An unpaired glutamine near the end of a strand is the most distinctive feature of this site: its backbone is open to a neighbour, so a binder can extend the target's own sheet. Beside that strand lie helices that offer greasy side chains ringed by charged ones. The target is a ferredoxin from Bacillota, one of a family of small iron-sulfur proteins that carry electrons. The binder is an 80-residue miniprotein.

Target sequence: MKSLDDLAKIREKAQAMLRLRNAAEDSTRIVVCMGTCGLAAGARETLQAIMEELSKRNRTDVIVTQTDCIGLCVYEPVVDVIVSGQSRVRYGRINAERARQIIDSHIMNGRVIQEWVVPDRNA

Starting binder sequence: GDDDADNYNFFFFKLNFRDKNGDPVNIDLVVIRPKGAGEDDDVYVYVVVERNGKPVEELFEAPHKYAIKEAFDIAMRLVQ

Modelled complex:
Amino acid sequence: MKSLDDLAKIREKAQAMLRLRNAAEDSTRIVVCMGTCGLAAGARETLQAIMEELSKRNRTDVIVTQTDCIGLCVYEPVVDVIVSGQSRVRYGRINAERARQIIDSHIMNGRVIQEWVVPDRNA
Amino acid sequence: GDDDADNYNFFFFKLNFRDKNGDPVNIDLVVIRPKGAGEDDDVYVYVVVERNGKPVEELFEAPHKYAIKEAFDIAMRLVQ
């Protein structure tokens, strides 16, 4: 059974690690875009699936961020993947199952799922 | 490396949303899993909710398989 001193030590470690992570400049990131439209389209489930899958696969080097609607409601939930040192890949209409597949294909194996990529500049 | 970091895997998630009044809310979720822990083993969950520069935080234990759901639930409670 853990003591109050043990919990305080864990809290201090978490605070220290959070400061280090917040200072990191070149991290792999996944951004889930979730506005009012995204909530109706299940973006919470998408975000949760990403977080669960990264945890299952021991990926401690990926930062997951949720952000507000970006004006692409027809494509929501939108998931941006920015692998460290690479340009953003924007995926559209990503439900929880597709999110898990993006983790497997893109994050774990470096393979973009082109079928789900939203055209940026030619749309 | 750091001795403490060698005993745990840390998983970081950042949520940025707006509350019912339209005010920004920033949430850091940290899942702290002892190395070697399985899905049914307990992990620590540290949640920091920051509004107007004032953090509110909670640290608790949950089975690994429920940790993220519990973190979301706690974060939503802290937002109100």
């Amino acid at each position: 059974m853990k003591s109050l001193d043990d919990l305080a030590k864990i809290r201090e470690k978490a605070q220290a690690m959070l400061r280090l992570r917040n200072a990191a400049e070149d991290s792999t990131r996944i951004v889930v875009c979730m506005g009012t439209c995204g909530l109706a389209a299940g973006a919470r489930e998408t975000l949760q699936a990403i977080m669960e899958e990264l945890s299952k696969r021991n990926r401690t080097d990926v930062i997951v961020t949720q952000t507000d609607c970006i004006g692409l409601c027809v494509y929501e939930p939108v998931v941006d993947v920015i692998v460290s040192g690479q340009s953003r890949v924007r995926y559209g209409r990503i439900n929880a199952e597709r999110a898990r597949q993006i983790i497997d294909s893109h994050i774990m194996n470096g393979r973009v799922i082109q079928e789900w990529v939203v055209p940026d500049r030619n749309a | 490396g750091d001795d403490d970091a060698d005993n745990y895997n840390f998983f970081f998630f950042k949520l940025n949303f707006r509350d019912k009044n339209g005010d920004p809310v920033n949430i850091d979720l940290v899942v702290i899993r002892p190395k070697g822990a399985g899905e049914d083993d307990d992990v620590y969950v540290y949640v920091v909710v920051e509004r107007n520069g004032k953090p509110v935080e909670e640290l608790f234990e949950a089975p690994h398989k429920y940790a993220i759901k519990e973190a979301f639930d706690i974060a939503m409670r802290l937002v109100q």

The glutamine is the target's Gln66. In the starting design, the binder's strand 1 pairs with it, while neighbouring strands and a helix cover the target's helices. Every structure and every verdict below is computed, and no experiment stands behind any of them. Each step tries one or two substitutions on the current lead, the best design so far.

### Lysine at position 33

The binder's Arg33, on strand 2, uses its side chain to hydrogen-bond with the target's Asn58 and with the backbone of Ser55. Does lysine in place of Arg33 make this a weaker binder, by prediction?

No, a much stronger one is predicted, and Lys33 joins the current lead. Lysine keeps both hydrogen bonds, so they don't explain the gain. New contacts appear elsewhere, including the binder's Leu29 against the target's Met51, but why they follow is unclear.

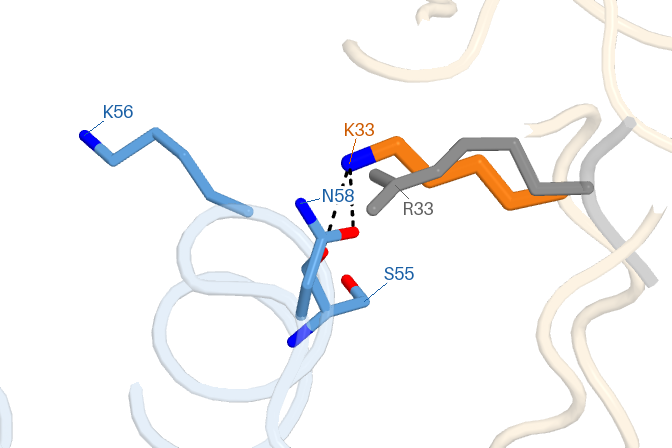
Lysine in place of Arg33 near the target's Ser55, Lys56 and Asn58, with the old side chain gray, the new one orange and the target blue. Dashes in these pictures mark polar contacts in a single prediction; only those that persist from model to model count as bonds in the text.

### Glutamate at 16, isoleucine at 59

Asn16, on binder strand 1, pairs with Gln66 through its backbone and also hydrogen-bonds to that residue's backbone through its side chain. Leu59, on strand 4, packs against the target's Leu7, Ile10 and Arg11. If glutamate replaces Asn16 and isoleucine replaces Leu59, does the binder become less sticky toward the target?

Yes, it is predicted to be less sticky, and the lead stays as it was. Glu16 only grazes Gln66 and Thr67, and Ile59 loses Ile10. The missing hydrogen bonds at Gln66 probably hurt, though the two substitutions can't be separated.

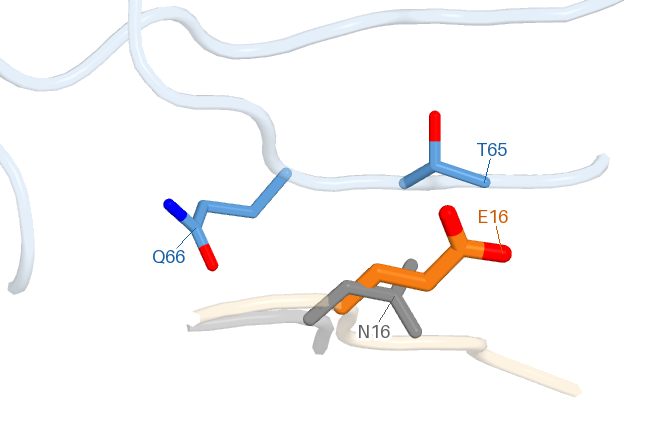
Glutamate in place of Asn16, beside the target's Thr65 and Gln66.

### Arginine at 14, glutamate at 16

Lys14 pairs through its backbone with the target's Val64 and Gln66, and its side chain rests on Thr65. Its neighbour Asn16 holds Gln66 as before. Is it true, as a colleague might think, that arginine in place of Lys14 plus glutamate in place of Asn16 binds more poorly than the current lead?

The colleague is right, according to the prediction: binding is weaker, and neither substitution is kept. Arg14 retains all of its predecessor's contacts. Glu16 keeps its backbone pairing this time but loses the side-chain hydrogen bond to Gln66, a likely cost, though not one this pair can isolate.

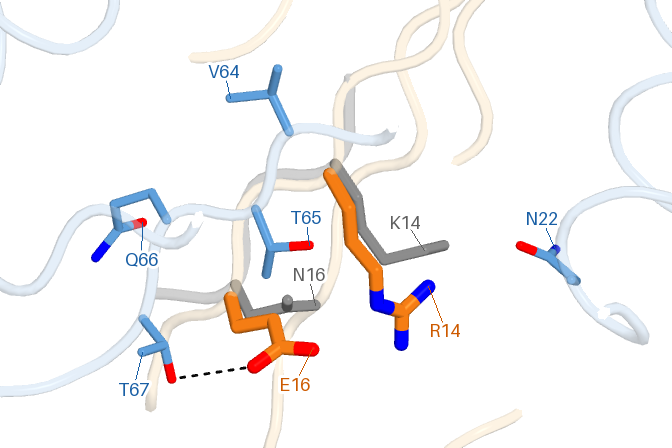
Arginine in place of Lys14 and glutamate in place of Asn16, near the target's Asn22, Val64, Thr65, Gln66 and Thr67.

### Alanine at position 61

Glu61, on binder strand 4, forms a salt bridge with the target's Lys2. Suppose we introduce alanine in place of Glu61: what happens to predicted binding?

It decreases, so Glu61 stays. Ala61 has no steady contact with the target, and nearby Leu59 lets go of Ile10 and Arg11. The simplest reading is that an uncharged methyl group can't replace the attraction between glutamate and lysine.

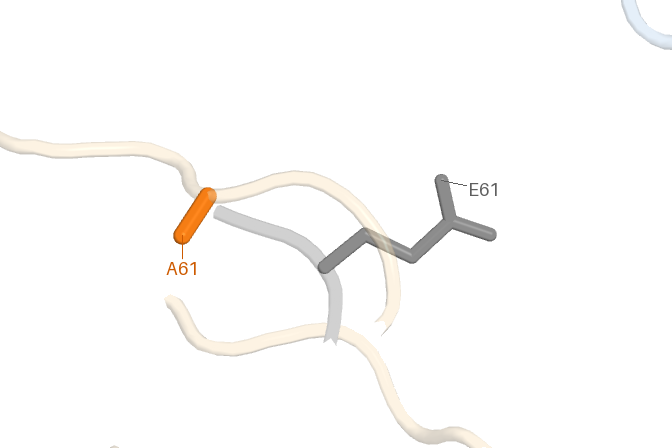
Alanine in place of Glu61, with the old binder laid onto the new pose and no target residue close enough to be drawn.

### Leucine at position 5

Ala5 sits in a loop of the binder, just within reach of the target's Lys13. In a hypothetical where the current lead acquires leucine in place of Ala5, which way would binding move?

Probably nowhere; the prediction is flat, and Ala5 remains. Leu5 does pack more fully on Lys13. Meanwhile the binder's Tyr8 loses Ile10, and Asn16 loses its side-chain hydrogen bond to Gln66, so the larger side chain's gain may simply be offset.

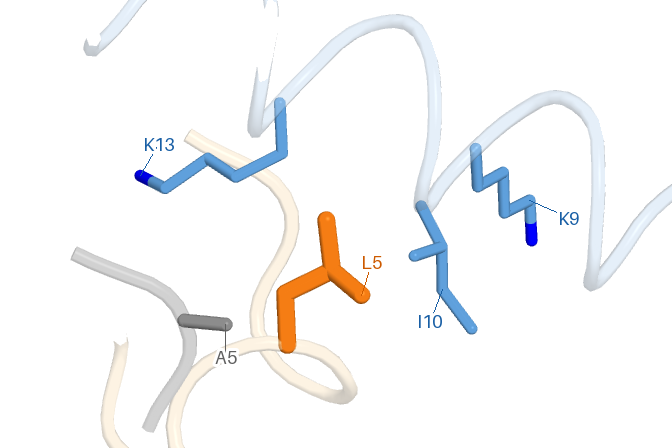
Leucine in place of Ala5, near the target's Lys9, Ile10 and Lys13.

### Arginine at 16, valine at 62

Asn16 still makes its set of hydrogen bonds to Gln66, while Ala62, on strand 4, has no steady contact with the target. Following arginine in place of Asn16 and valine in place of Ala62, how does the binder compare with the current lead?

It is predicted to bind much worse, and both substitutions are dropped. Arg16 keeps one backbone pairing with Gln66 but loses the other hydrogen bonds. That loss plausibly contributes. Val62 touches nothing on the target, just like Ala62, but an indirect effect can't be excluded.

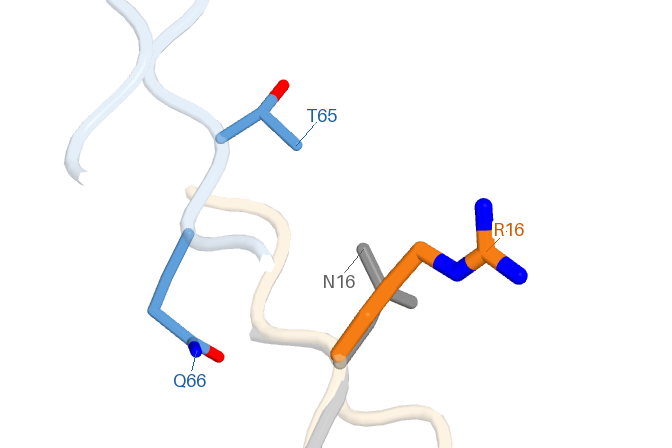
Arginine in place of Asn16, beside the target's Thr65 and Gln66.

### Threonine at position 29

Leu29, on binder strand 2, packs against the target's Met51. Does threonine in place of Leu29 make the predicted binder weaker?

Yes, weaker, and Leu29 stays in the lead. Thr29 has no steady contact with the target, and Lys33 also gives up its hydrogen bond to Asn58. Threonine is smaller and more polar than leucine, which likely makes it a poor partner for a greasy methionine.

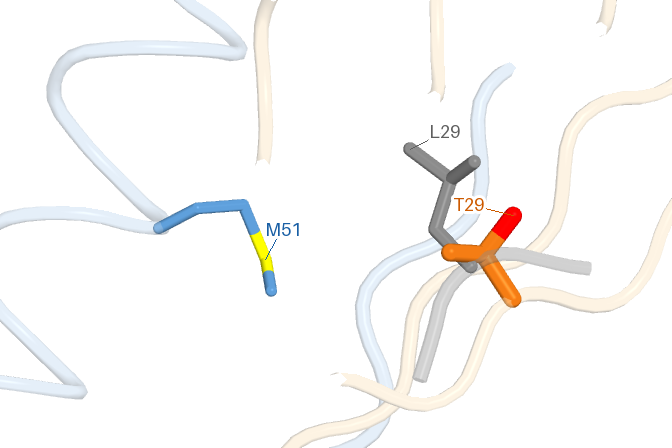
Threonine in place of Leu29, near the target's Met51.

### Glutamate at 18, alanine at 73

Two binder salt bridges are at stake: Arg18, on strand 1, with the target's Asp68, and Asp73, on the helix, with the target's Arg44. With glutamate in place of Arg18 and alanine in place of Asp73, does the binder become less sticky?

It does, by prediction, and the lead is unchanged. Glu18 now sits close to Asp68, negative beside negative, and Ala73 has no steady contact. Losing both charge pairs is a reasonable explanation, but the share owed to each is unknown.

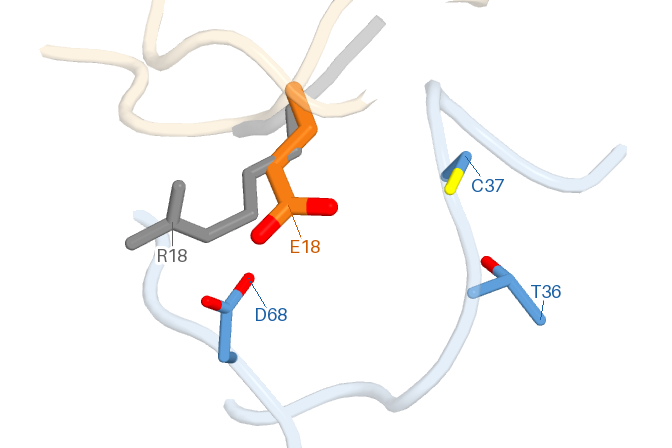
Glutamate in place of Arg18, near the target's Thr36, Cys37 and Asp68.

### Glutamate at position 14

Lys14 pairs with the backbone of Val64 and Gln66 and lays its side chain on Thr65. Would a colleague be right to expect that glutamate in place of Lys14 binds the target more poorly than the current lead?

No, it is predicted to bind more strongly, and Glu14 is carried forward. The backbone pairing and the Thr65 contact survive, and Glu14 adds a salt bridge with the target's Arg21, as does the binder's Asp28. A negative side chain probably suits this positively charged neighbour better than lysine does.

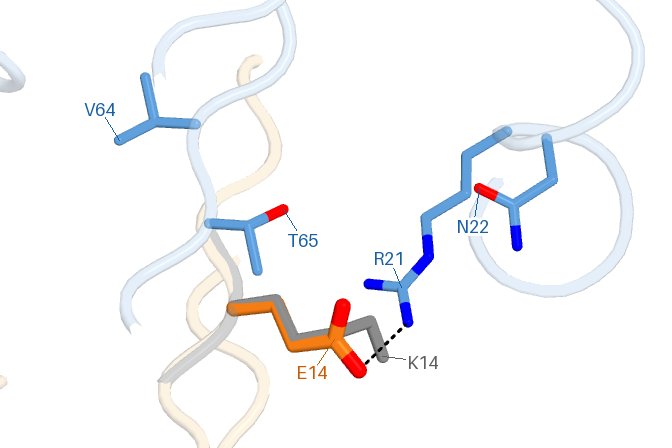
Glutamate in place of Lys14, near the target's Arg21, Asn22, Val64 and Thr65.

### Arginine at position 39

Glu39, in a binder loop, packs on the target's Lys56 and forms a salt bridge with it. Suppose arginine takes the place of Glu39: what happens to predicted binding?

Binding decreases sharply, and Glu39 stays. Arg39 finds a salt bridge of its own, with the target's Glu52, so the local exchange doesn't account for so large a drop. Contacts are also lost farther away, including the one between Glu14 and Arg21, though why is unclear.

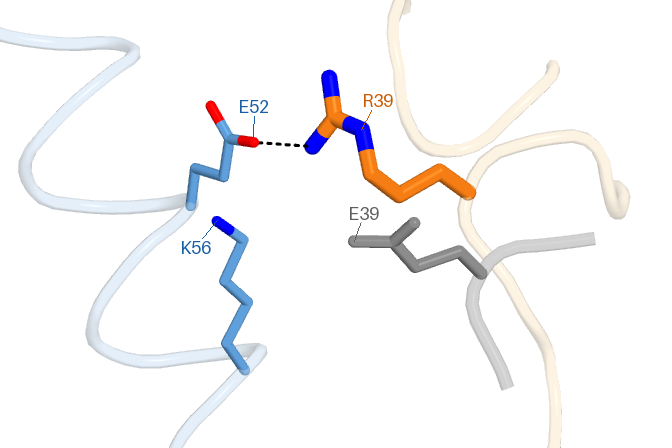
Arginine in place of Glu39, near the target's Glu52 and Lys56.

### Leucine at position 33

Lys33 carries the hydrogen bonds to Asn58 and to the backbone of Ser55. If the current lead acquires leucine in place of Lys33, which direction would binding move?

Downward, and by a large margin in the prediction, so Lys33 remains. Leu33 only brushes Ser55. Its side chain can't form hydrogen bonds, which likely leaves these polar target groups unsatisfied. Glu14 also loses its salt bridge with Arg21.

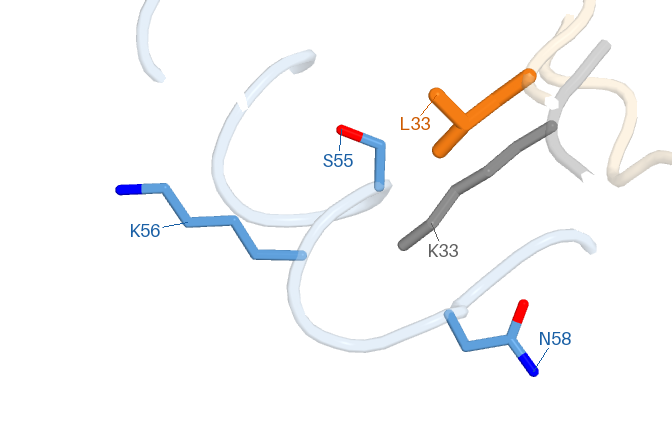
Leucine in place of Lys33, near the target's Ser55, Lys56 and Asn58.

### Phenylalanine at 3, alanine at 68

Asp3, in the binder's first loop, has no steady contact with the target. Ile68, on the helix, packs on the target's Gln48, Met51 and Glu52. Following phenylalanine in place of Asp3 and alanine in place of Ile68, how does the binder compare with the current lead?

It is predicted to bind better, and both substitutions enter the lead. Phe3 now packs on the target's Lys9 and Ile10, while Ala68 still touches the same three residues as Ile68. The new aromatic contact may well help, but the pair was never split, so neither substitution can claim the gain.

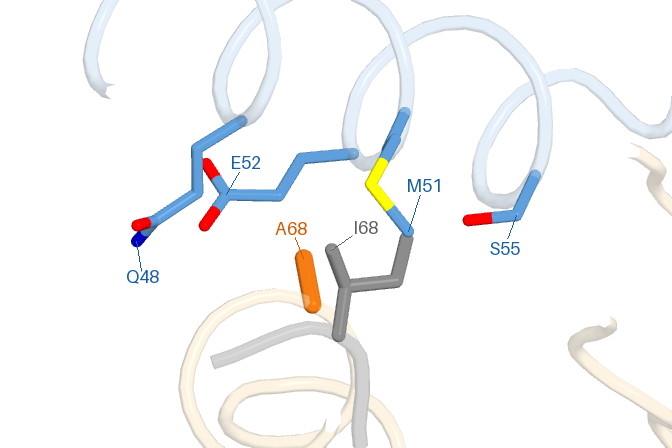
Alanine in place of Ile68, near the target's Gln48, Met51, Glu52 and Ser55.

### Isoleucine at position 30

Val30, on binder strand 2, packs on the target's Leu18. Does isoleucine in place of Val30 make the binder weaker, by prediction?

No, binding is about unchanged, and Val30 is retained. Ile30 packs on Leu18 just as valine did, although Tyr46 loses its own contact there. The two side chains are both greasy and close in size, which probably explains the small effect.

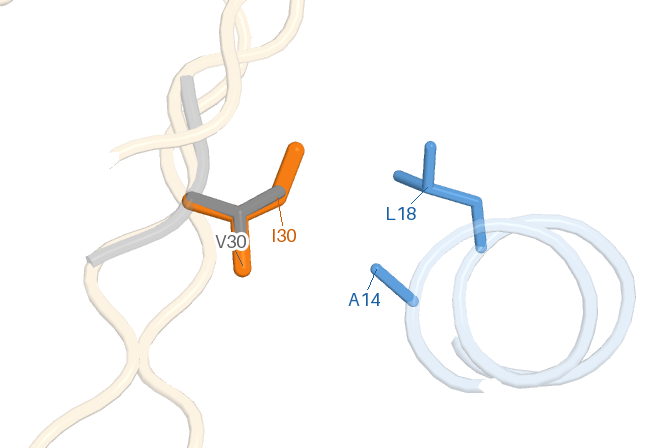
Isoleucine in place of Val30, near the target's Ala14 and Leu18.

### Tyrosine at position 3

Phe3 packs on the target's Lys9 and Ile10. With tyrosine in place of Phe3, does the binder become less sticky toward the target?

No, it is predicted to be about equally sticky, and Phe3 stays. Tyr3 keeps Lys9 but loses Ile10. Both side chains carry an aromatic ring, which may be why the swap matters so little.

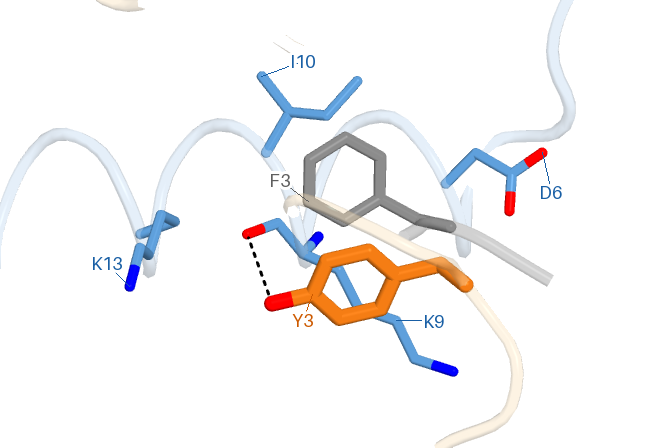
Tyrosine in place of Phe3, near the target's Asp6, Lys9, Ile10 and Lys13.

### Isoleucine at 9, valine at 12

Both positions lie on binder strand 1. Asn9 packs on the target's Thr60; Phe12 packs on Met17 and Leu18 and pairs through its backbone with Val64. Is it true that isoleucine in place of Asn9 with valine in place of Phe12 binds more poorly than the current lead?

Yes, much more poorly in the prediction, and neither is kept. Ile9 shifts to Asn58. Val12 holds Met17 and reaches Arg21, but loses Leu18 and the pairing with Val64. Valine's smaller side chain probably fills the greasy patch less well, though Ile9 may share the blame.

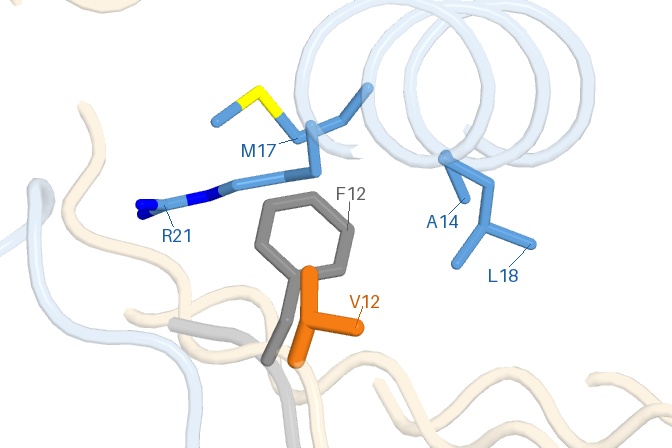
Valine in place of Phe12, near the target's Ala14, Met17, Leu18 and Arg21.

### Tyrosine at position 32

Ile32, on binder strand 2, packs on the target's Ile10. What happens to predicted binding with tyrosine in place of Ile32?

It drops steeply, and Ile32 stays. Yet Tyr32 makes more contacts of its own: it packs on Ile10, Lys13 and Ala14, and hydrogen-bonds to the backbone of Ile10 and Ala14. Elsewhere, Phe10 loses Ala14, Leu29 loses Met51 and Tyr44 loses Leu7. The bulkier side chain may be crowding its neighbours.

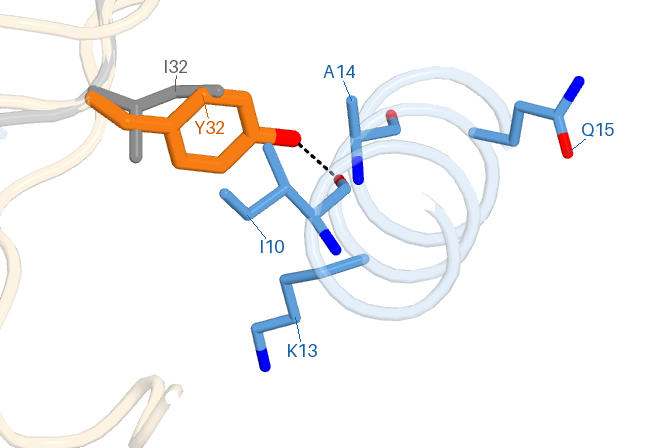
Tyrosine in place of Ile32, near the target's Ile10, Lys13, Ala14 and Gln15.

### Methionine at 9 and 11

Asn9 packs on Thr60, and Phe11, also on strand 1, spreads over the target's Leu54, Ser55, Asn58, Arg59 and Thr60. If methionine replaces both Asn9 and Phe11, which way would binding move?

Downward, by prediction, so both original residues remain. Met9 touches Asn58 as well as Thr60, but Met11 loses Asn58 and Arg59. Giving up the broad aromatic ring at 11 is a plausible cost, though the two substitutions are tested only together.

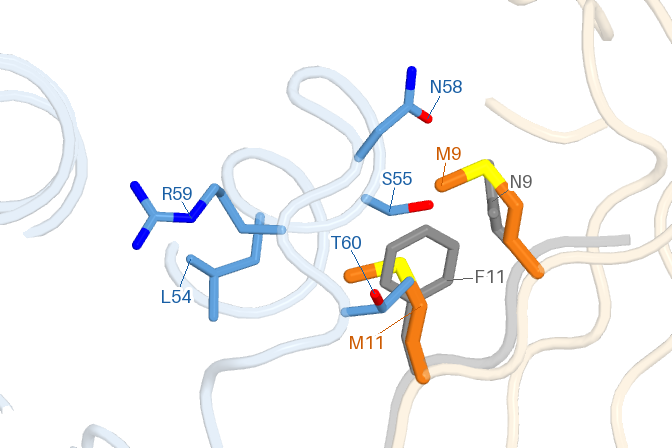
Methionine in place of Asn9 and of Phe11, near the target's Leu54, Ser55, Asn58, Arg59 and Thr60.

### Tryptophan at position 59

Leu59, on binder strand 4, packs on the target's Leu7 and Ile10. Following tryptophan in place of Leu59, how does the binder compare with the current lead?

It is predicted to bind worse, and Leu59 stays. Trp59 keeps Leu7 but loses Ile10, and Tyr46 loses Ala14. Arg18 regains its salt bridge with Asp68, evidently not enough to compensate. Tryptophan may be too large for this spot.

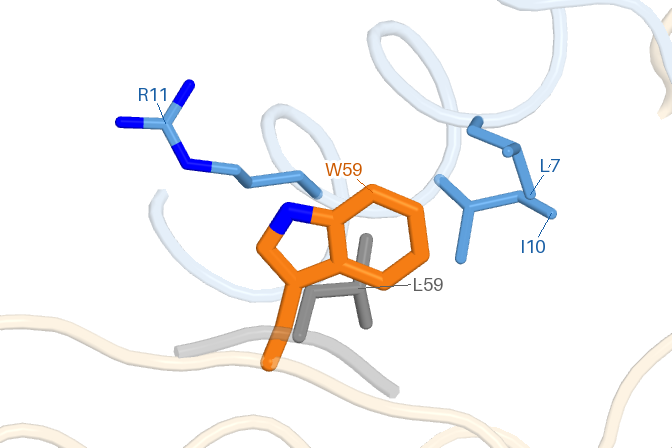
Tryptophan in place of Leu59, near the target's Leu7, Ile10 and Arg11.

### What this target wants

The best design overall is the lead that emerges from the phenylalanine 3 and alanine 68 step. It differs from the start by Phe3, Glu14, Lys33 and Ala68, and is predicted to bind far better.

Final binder sequence: GDFDADNYNFFFFELNFRDKNGDPVNIDLVVIKPKGAGEDDDVYVYVVVERNGKPVEELFEAPHKYAAKEAFDIAMRLVQ

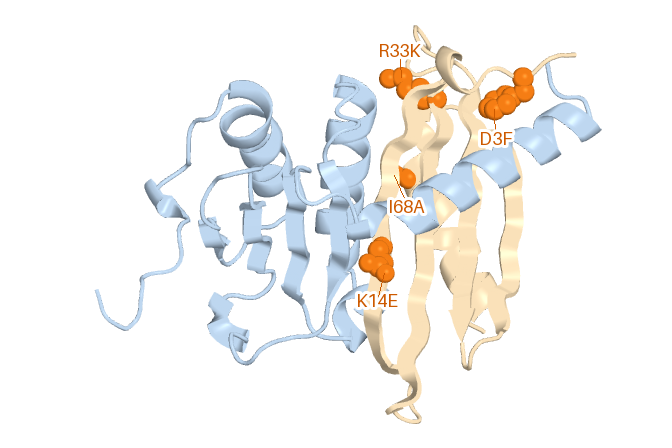
The whole final complex, with the target pale blue, the binder pale orange and the side chains that differ from the start shown as orange spheres.

The predictions favor a binder strand that pairs with the target's Val64 and Gln66. Asn16 looks valuable there: every replacement tried is worse, though always alongside a second substitution. At 14, glutamate beats lysine on its own, in keeping with the nearby Arg21.

Position 33 needs a side chain that can hydrogen-bond to Ser55 and Asn58. Lysine is favored over arginine, for reasons the contacts don't show, and leucine fares far worse.

The greasy positions want the right size as well as the right character. Leucine suits 29 and 59, isoleucine suits 32, and valine or isoleucine serves at 30. Phenylalanine at 11 and 12 appears useful, but was replaced only in pairs. At 3, phenylalanine and tyrosine perform alike; the benefit of an aromatic over the original aspartate is likely rather than isolated. Small alanine is tolerated at 68 in that same pairing, and at 5 leucine adds nothing.

Charges should answer the target's own. Glu61 opposite Lys2 is worth keeping, and so is Glu39 near Lys56, although the reason there is less certain. Arg18 and Asp73 probably matter too, but were tested only together.

What the predictions advise against is trading a hydrogen-bonding side chain for a greasy one at 33, shrinking Leu29 to a polar threonine, or forcing a large ring into 32 or 59. Tyrosine at 32 carries the broadest lesson: a substitution can gain contacts of its own and still leave the whole interface predicted to be weaker.